# Substitutions in a nanobody against a recombinase catalytic domain protein

The target is a resolvase/invertase-type recombinase catalytic domain-containing protein from Erysipelotrichales.

Target sequence: MQKKIKILIYCRIGEQLSRNLLDYLVDQLKVSVIQNHMDIIGVIKKISTEKWLNSFEMRRLIISLVKKEITVIFVNYSSRISMFPATYDEFEMYCHVHDVLVSLFMI

Starting nanobody, numbered sequentially along the chain: EVQLVESGGGLVQPGGSLRLSCVGSGRSLGDYYVGWYRQAPGQEPEFLARILDDGRIYYADSVKGRFTISRDLAKSTVYLQMDYLKPEDTAVYYCNAVNLQRLTYAWGQGTQVTVSS

Computed backbone of the complex, before any changes:
Amino acid sequence: MQKKIKILIYCRIGEQLSRNLLDYLVDQLKVSVIQNHMDIIGVIKKISTEKWLNSFEMRRLIISLVKKEITVIFVNYSSRISMFPATYDEFEMYCHVHDVLVSLFMI
Amino acid sequence: EVQLVESGGGLVQPGGSLRLSCVGSGRSLGDYYVGWYRQAPGQEPEFLARILDDGRIYYADSVKGRFTISRDLAKSTVYLQMDYLKPEDTAVYYCNAVNLQRLTYAWGQGTQVTVSS
């Protein structure tokens, strides 16, 4: 099997972090991903109020990742903080059982 | 860079068992998420099971209870024990290894499993 790993980068930040810093950090991750022969399918960058995913929204997100053949989601620390630890653990488990790996990156 | 070789495939009758091996070289598999997949002709690849670097294990619903993933890090090997095999389990079986901190991954070449009377 010769399928490349397909990646979504998901960043959500509060208003206190500058857009330029976010863009720089995401661009550094992109360079590393491409240098290691992985495909970036999408990048989601949001400056938003803090919001927690409910179970319905979580399952819908994961289903959409699978439909796009995305197998890895990179999530920034601030997006993880937007979830209660138990909700993030449920998200991570549901991803893994559907063949979606979750990796945390620091912003 | 890790290199992977699958083995243990073959012909087996329905109800039988096989144990597949995924042997890694170049780097320890303990630093990798290692997964098993299968692909039958004309079908999309199917995820079966994964063992994480910290030892957590996940199964797809289709094989839960019949397949068991395990590892022996001293031998740099990840296993897939397949029990109660059915004709629909016929496929080429592949392993992969992913390290998300180094952003590296590899696929094995595949091993054929055929379940037929």

All structures and binding effects described here are computed rather than measured.

## Trial 1: L103F

What happens when CDR3 residue L103 of the starting design, the first reference, becomes phenylalanine?

Prediction: L103F ranks about the same and is not kept. Leucine lies against target S32, V33, N36, M38 and F74. Phenylalanine retains these neighbours and also reaches target L29, while binder V98 loses touch with target I5. The larger ring appears to fit without bringing a net benefit.

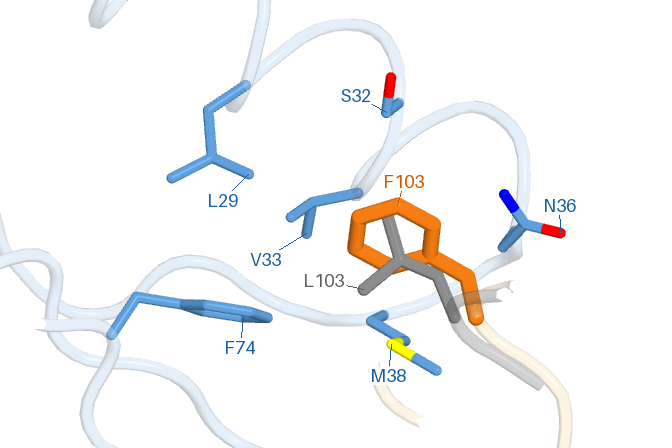
L103F, with the old side chain in gray, the new one in orange, and target L29, S32, V33, N36, M38 and F74 in blue. The close-ups each come from a single predicted structure, whose polar contacts are dashed; some don't hold up in repeat predictions, and the text doesn't count them.

## Trial 2: L100H

How does the design respond to histidine in place of another CDR3 leucine, L100?

Prediction: L100H is predicted to bind far worse. Leucine rests on the target's strand residues V72, L101 and S103. The variant cannot be placed reliably, so its contacts are unknown, but a flat, polar ring is plausibly a poor match for this largely nonpolar patch.

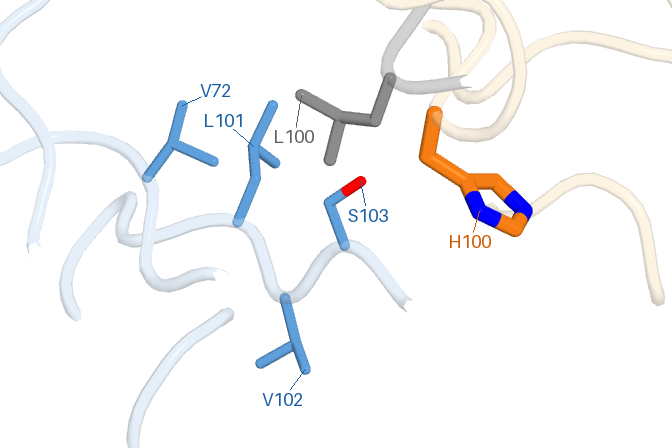
L100H beside target V72, L101, V102 and S103.

## Trial 3: R56K+Y105R

What follows from pairing lysine at CDR2 position 56 with arginine at CDR3 position 105?

Prediction: R56K+Y105R ranks far worse. In the reference, binder R56 forms a salt bridge with target E92, and binder Y105 lies against target K4, I5 and M38. No dependable complex emerges for the variant. Lysine keeps the charge but shortens the reach, while arginine brings positive charge near a target lysine. Either could be responsible.

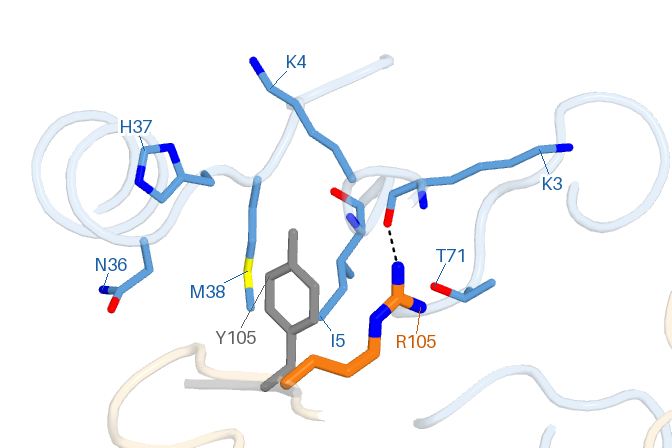
Y105R near target K3, K4, I5 and M38.

## Trial 4: Y105E

What if binder Y105 takes a negative charge, as glutamate?

Prediction: Y105E comes out about level, and the reference stays. Glutamate keeps tyrosine's contact with target I5 but gives up K4 and M38, and binder V98 also parts from I5. Attraction to the nearby target K3 and K4 might offset the lost packing, although no salt bridge appears.

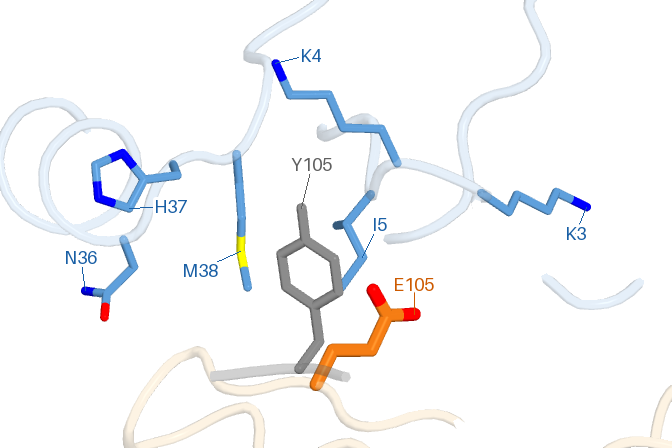
Y105E with target K3, K4, I5 and M38.

## Trial 5: L103H

How does histidine compare with leucine at binder position 103?

Prediction: L103H is predicted to bind better and becomes the reference. Histidine keeps target V33, M38 and F74, trades N36 for L29, and makes a hydrogen bond to S32 on the target's helix. Elsewhere, binder W107 gains packing against target K3, and binder Y58 loses target V97.

Phenylalanine also reaches L29, without improving the design, so the hydrogen bond is the likelier source of the gain. Histidine can cover nonpolar surface while offering a ring nitrogen to the serine hydroxyl.

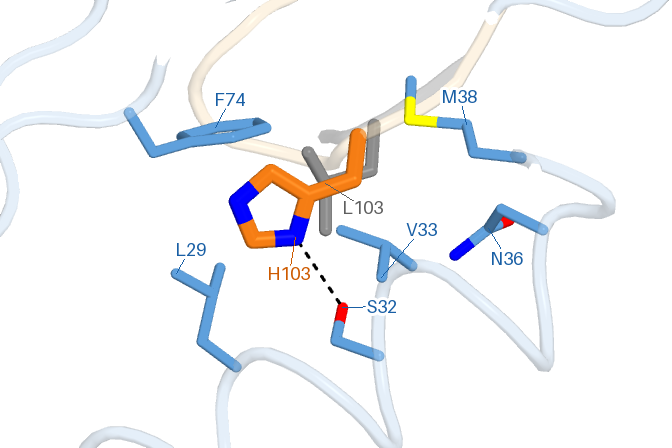
L103H among target L29, S32, V33, M38 and F74.

## Trial 6: V98I+Q101K

With H103 in place, what do isoleucine at 98 and lysine at 101 do in CDR3?

Prediction: V98I+Q101K comes out ahead, and both substitutions join L103H in the reference. Isoleucine touches target I5 and L101, just as valine does, and its extra carbon may fill the space more closely. Binder residue 101 has no lasting target contact as either glutamine or lysine. Nearby, binder T104 gains a contact with target N36. Neither substitution is tested alone, so the credit belongs to the pair.

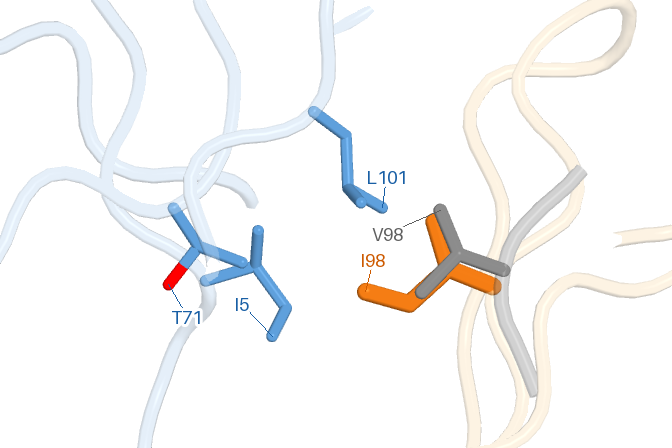
V98I beside target I5, T71 and L101.

## Trial 7: Y58H

What is the effect of exchanging one ring for another, tyrosine for histidine, at CDR2 position 58?

Prediction: The predicted effect of Y58H is strongly negative. In the current reference, tyrosine leans on the target's helix residues H96 and V97, whereas the variant has no trustworthy placement. The smaller, more polar ring may cover this surface less well.

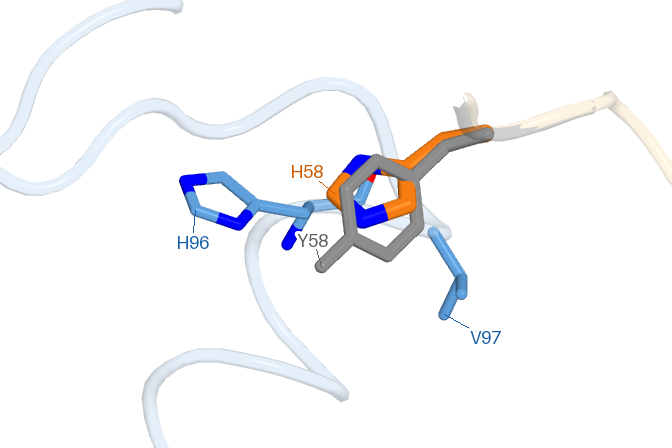
Y58H, laid onto the reference's pose, with target H96 and V97.

## Trial 8: Y105S

How does the design fare when binder Y105 shrinks to serine?

Prediction: Y105S is far inferior by the score. Tyrosine now touches target H37 as well as K4, I5 and M38, and hydrogen bonds to the H37 backbone. Serine only grazes I5, and binder W107 loses target Q2. Serine has a hydroxyl too, but apparently lacks the length and surface to do tyrosine's job.

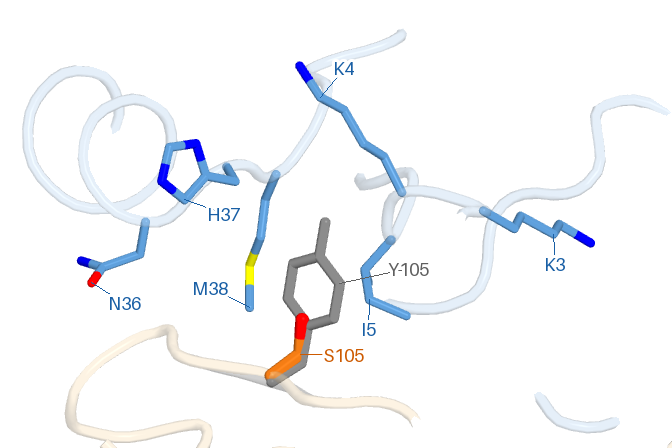
Y105S near target K4, I5, H37 and M38.

## Trial 9: Y58I+L100F

What if binder position 58 loses its ring to isoleucine while position 100 gains one as phenylalanine?

Prediction: Y58I+L100F falls far behind the reference. The original residues cover two target patches, Y58 on H96 and V97, and L100 on V72, L101 and S103. The variant yields no reliable arrangement to compare. Both replacements are hydrophobic, which suggests that shape also matters at one site or both.

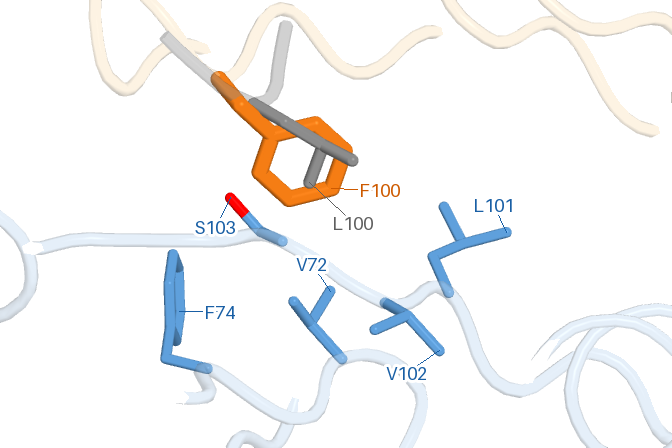
L100F, overlaid on the reference's pose, beside target V72, F74, L101 and S103.

## Trial 10: Y105Q

Where does glutamine, long and uncharged, rank at binder position 105?

Prediction: Y105Q ranks far worse. Glutamine touches target I5 and hydrogen bonds to the K3 backbone, but lacks tyrosine's contacts with K4, H37 and M38. Target N36 switches from binder T104 to H103, and binder E44 is no longer close to the like-charged target E69. Neither that relief nor the new bond seems to repay the loss of the ring and its bond to H37.

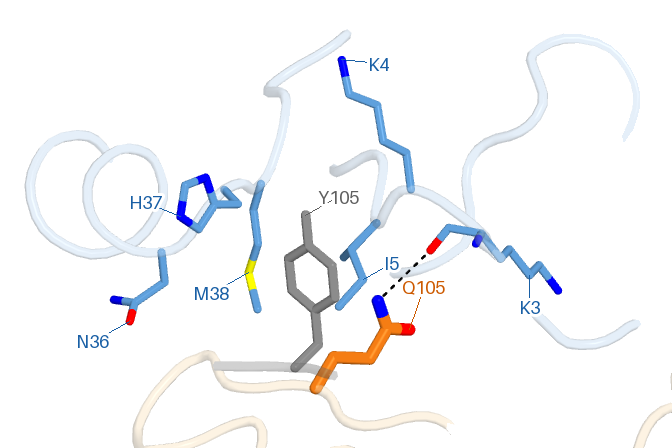
Y105Q with target K3, K4, I5, H37 and M38.

## Trial 11: Y58H+H103W

What comes of combining histidine at binder position 58 with tryptophan at 103?

Prediction: Y58H+H103W is predicted to bind far worse. H58 still meets target H96 and V97. W103 keeps histidine's neighbours and adds target N36, but loses the hydrogen bond to S32. Binder I98 also parts from target I5, and binder L100 from target L101, as if the bulky ring displaced the loop. Since Y58H alone ranks far worse, tryptophan's share is uncertain.

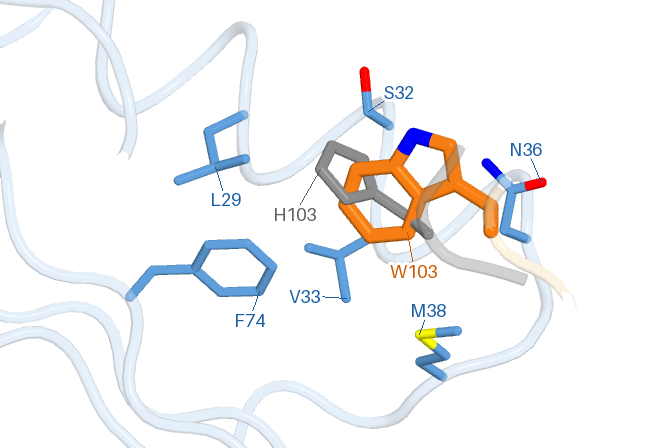
H103W among target L29, S32, V33, N36, M38 and F74.

## Trial 12: Y58N+L100Q

How do two amides, asparagine at binder position 58 and glutamine at 100, affect the design?

Prediction: Y58N+L100Q has a large negative predicted effect. Tyrosine's contacts on the target's helix and leucine's on its strands give way to a complex too uncertain to interpret. Burying amides without hydrogen-bond partners is generally costly, which could apply at either position.

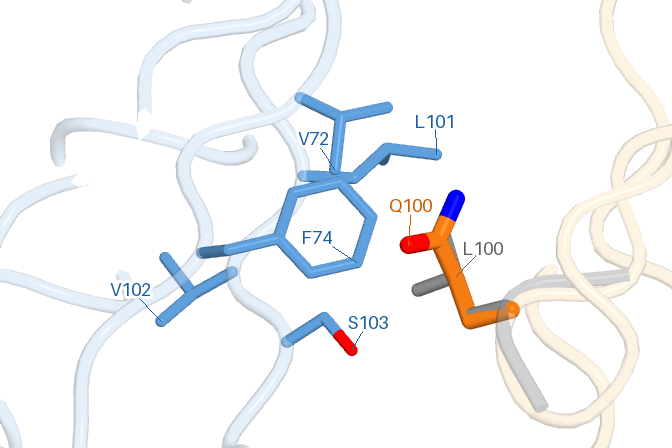
L100Q, set onto the reference's pose, near target V72, F74, L101 and S103.

## Trial 13: R56L+L100K

What happens when binder R56 becomes leucine and L100 becomes lysine, relocating a positive charge?

Prediction: By the score, R56L+L100K is far inferior. The new contacts cannot be modelled with confidence. Chemically, leucine cannot replace arginine's salt bridge to target E92, and lysine would put charge where leucine covers target V72 and L101. The trial does not separate these possible costs.

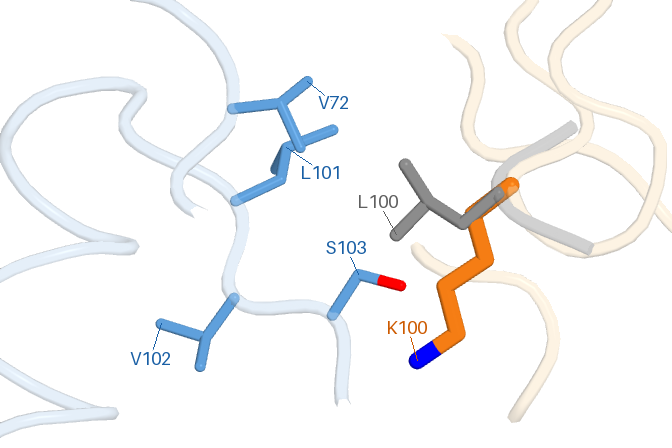
L100K, superimposed on the reference's pose, with target V72, L101 and S103.

## Trial 14: L52V

Does shortening CDR2 residue L52 to valine make a difference?

Prediction: L52V is predicted to bind about as well and is not carried forward. Both side chains only brush target H96. Binder Y33 gains a contact with H96, while binder W107 loses target Q2. Position 52 seems peripheral enough to tolerate this trimming.

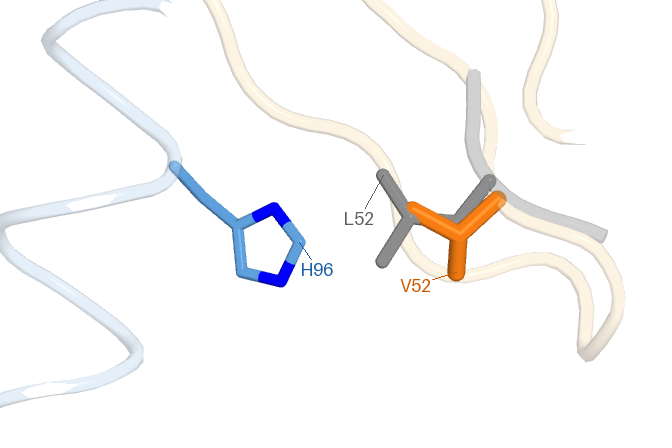
L52V beside target H96.

## Trial 15: Y33H

What does a tyrosine-to-histidine substitution do at CDR1 position 33?

Prediction: The predicted effect of Y33H is roughly neutral, leaving the reference unchanged. Either ring rests against target L101, and binder Y58 gains a hydrogen bond to target H96 without evident benefit. Unlike at position 58, the smaller ring appears sufficient here.

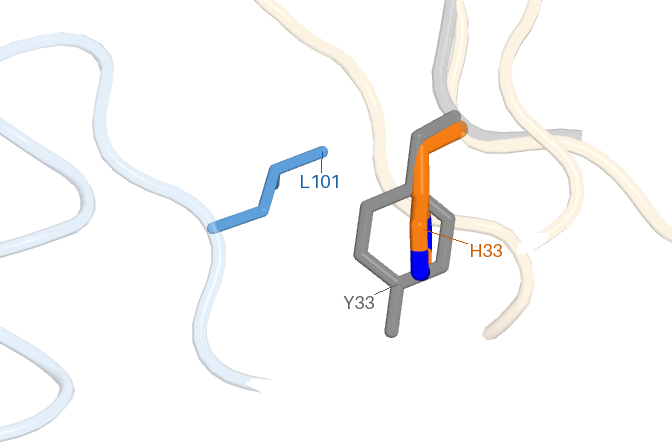
Y33H beside target L101.

## Trial 16: Y105R

How does arginine at binder position 105 fare as the only substitution?

Prediction: Y105R comes out far behind. Tyrosine spans target K4, I5, H37 and M38, while the variant finds no convincing placement. Lost ring packing and repulsion from target K3 and K4 are plausible causes. This substitution might also account for the R56K+Y105R result, though that trial uses a different reference.

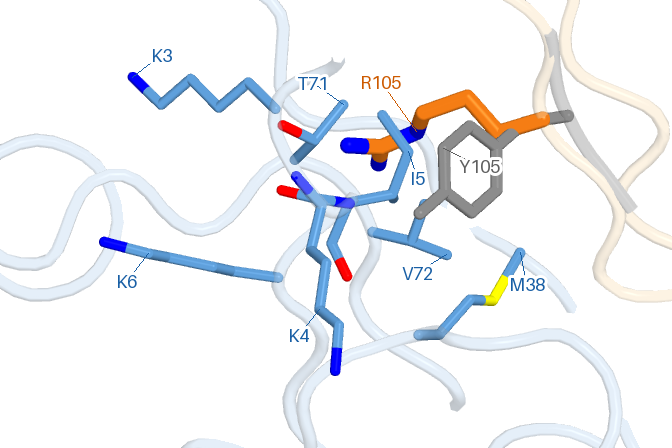
Y105R, laid onto the reference's pose, near target K3, K4, I5, K6 and M38.

## The resulting design

The best design is V98I+Q101K+L103H, which is predicted to bind far better than the start and has a confidently modelled interface.

Final sequence: EVQLVESGGGLVQPGGSLRLSCVGSGRSLGDYYVGWYRQAPGQEPEFLARILDDGRIYYADSVKGRFTISRDLAKSTVYLQMDYLKPEDTAVYYCNAINLKRHTYAWGQGTQVTVSS

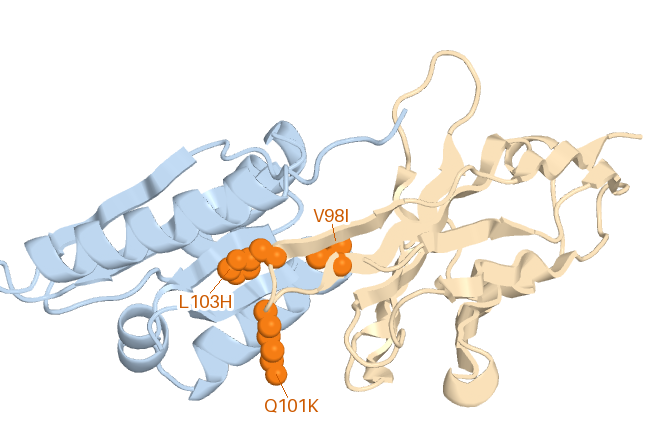
The final complex, with the target in pale blue, the binder in pale orange, and the side chains of V98I+Q101K+L103H as orange spheres.

## What this target wants from a binder

The predictions favor a CDR3 that combines close packing with well-placed hydrogen bonds. Histidine does best of the residues tried at binder position 103, probably because it bonds to target S32 while covering the surrounding nonpolar surface. Leucine suits position 100, over target V72 and L101. Binder I98 and K101 are favored as a pair, with only I98 in steady contact.

At binder position 105, the predictions favor tyrosine, which reaches the target's H37 backbone. Serine, glutamine and arginine rank far worse. Glutamate is neutral, but is tried only in the starting design, where tyrosine lacks that bond.

Outside CDR3, the favored design keeps Y58 against target H96 and V97, along with salt bridges from R50 to target D99 and from R56 to target E92, although neither arginine is tested alone. Binder positions 33 and 52 tolerate the modest substitutions tried. Every variant that replaces Y58 or L100 ranks far worse, often with a second substitution present, so the predictions favor leaving both intact.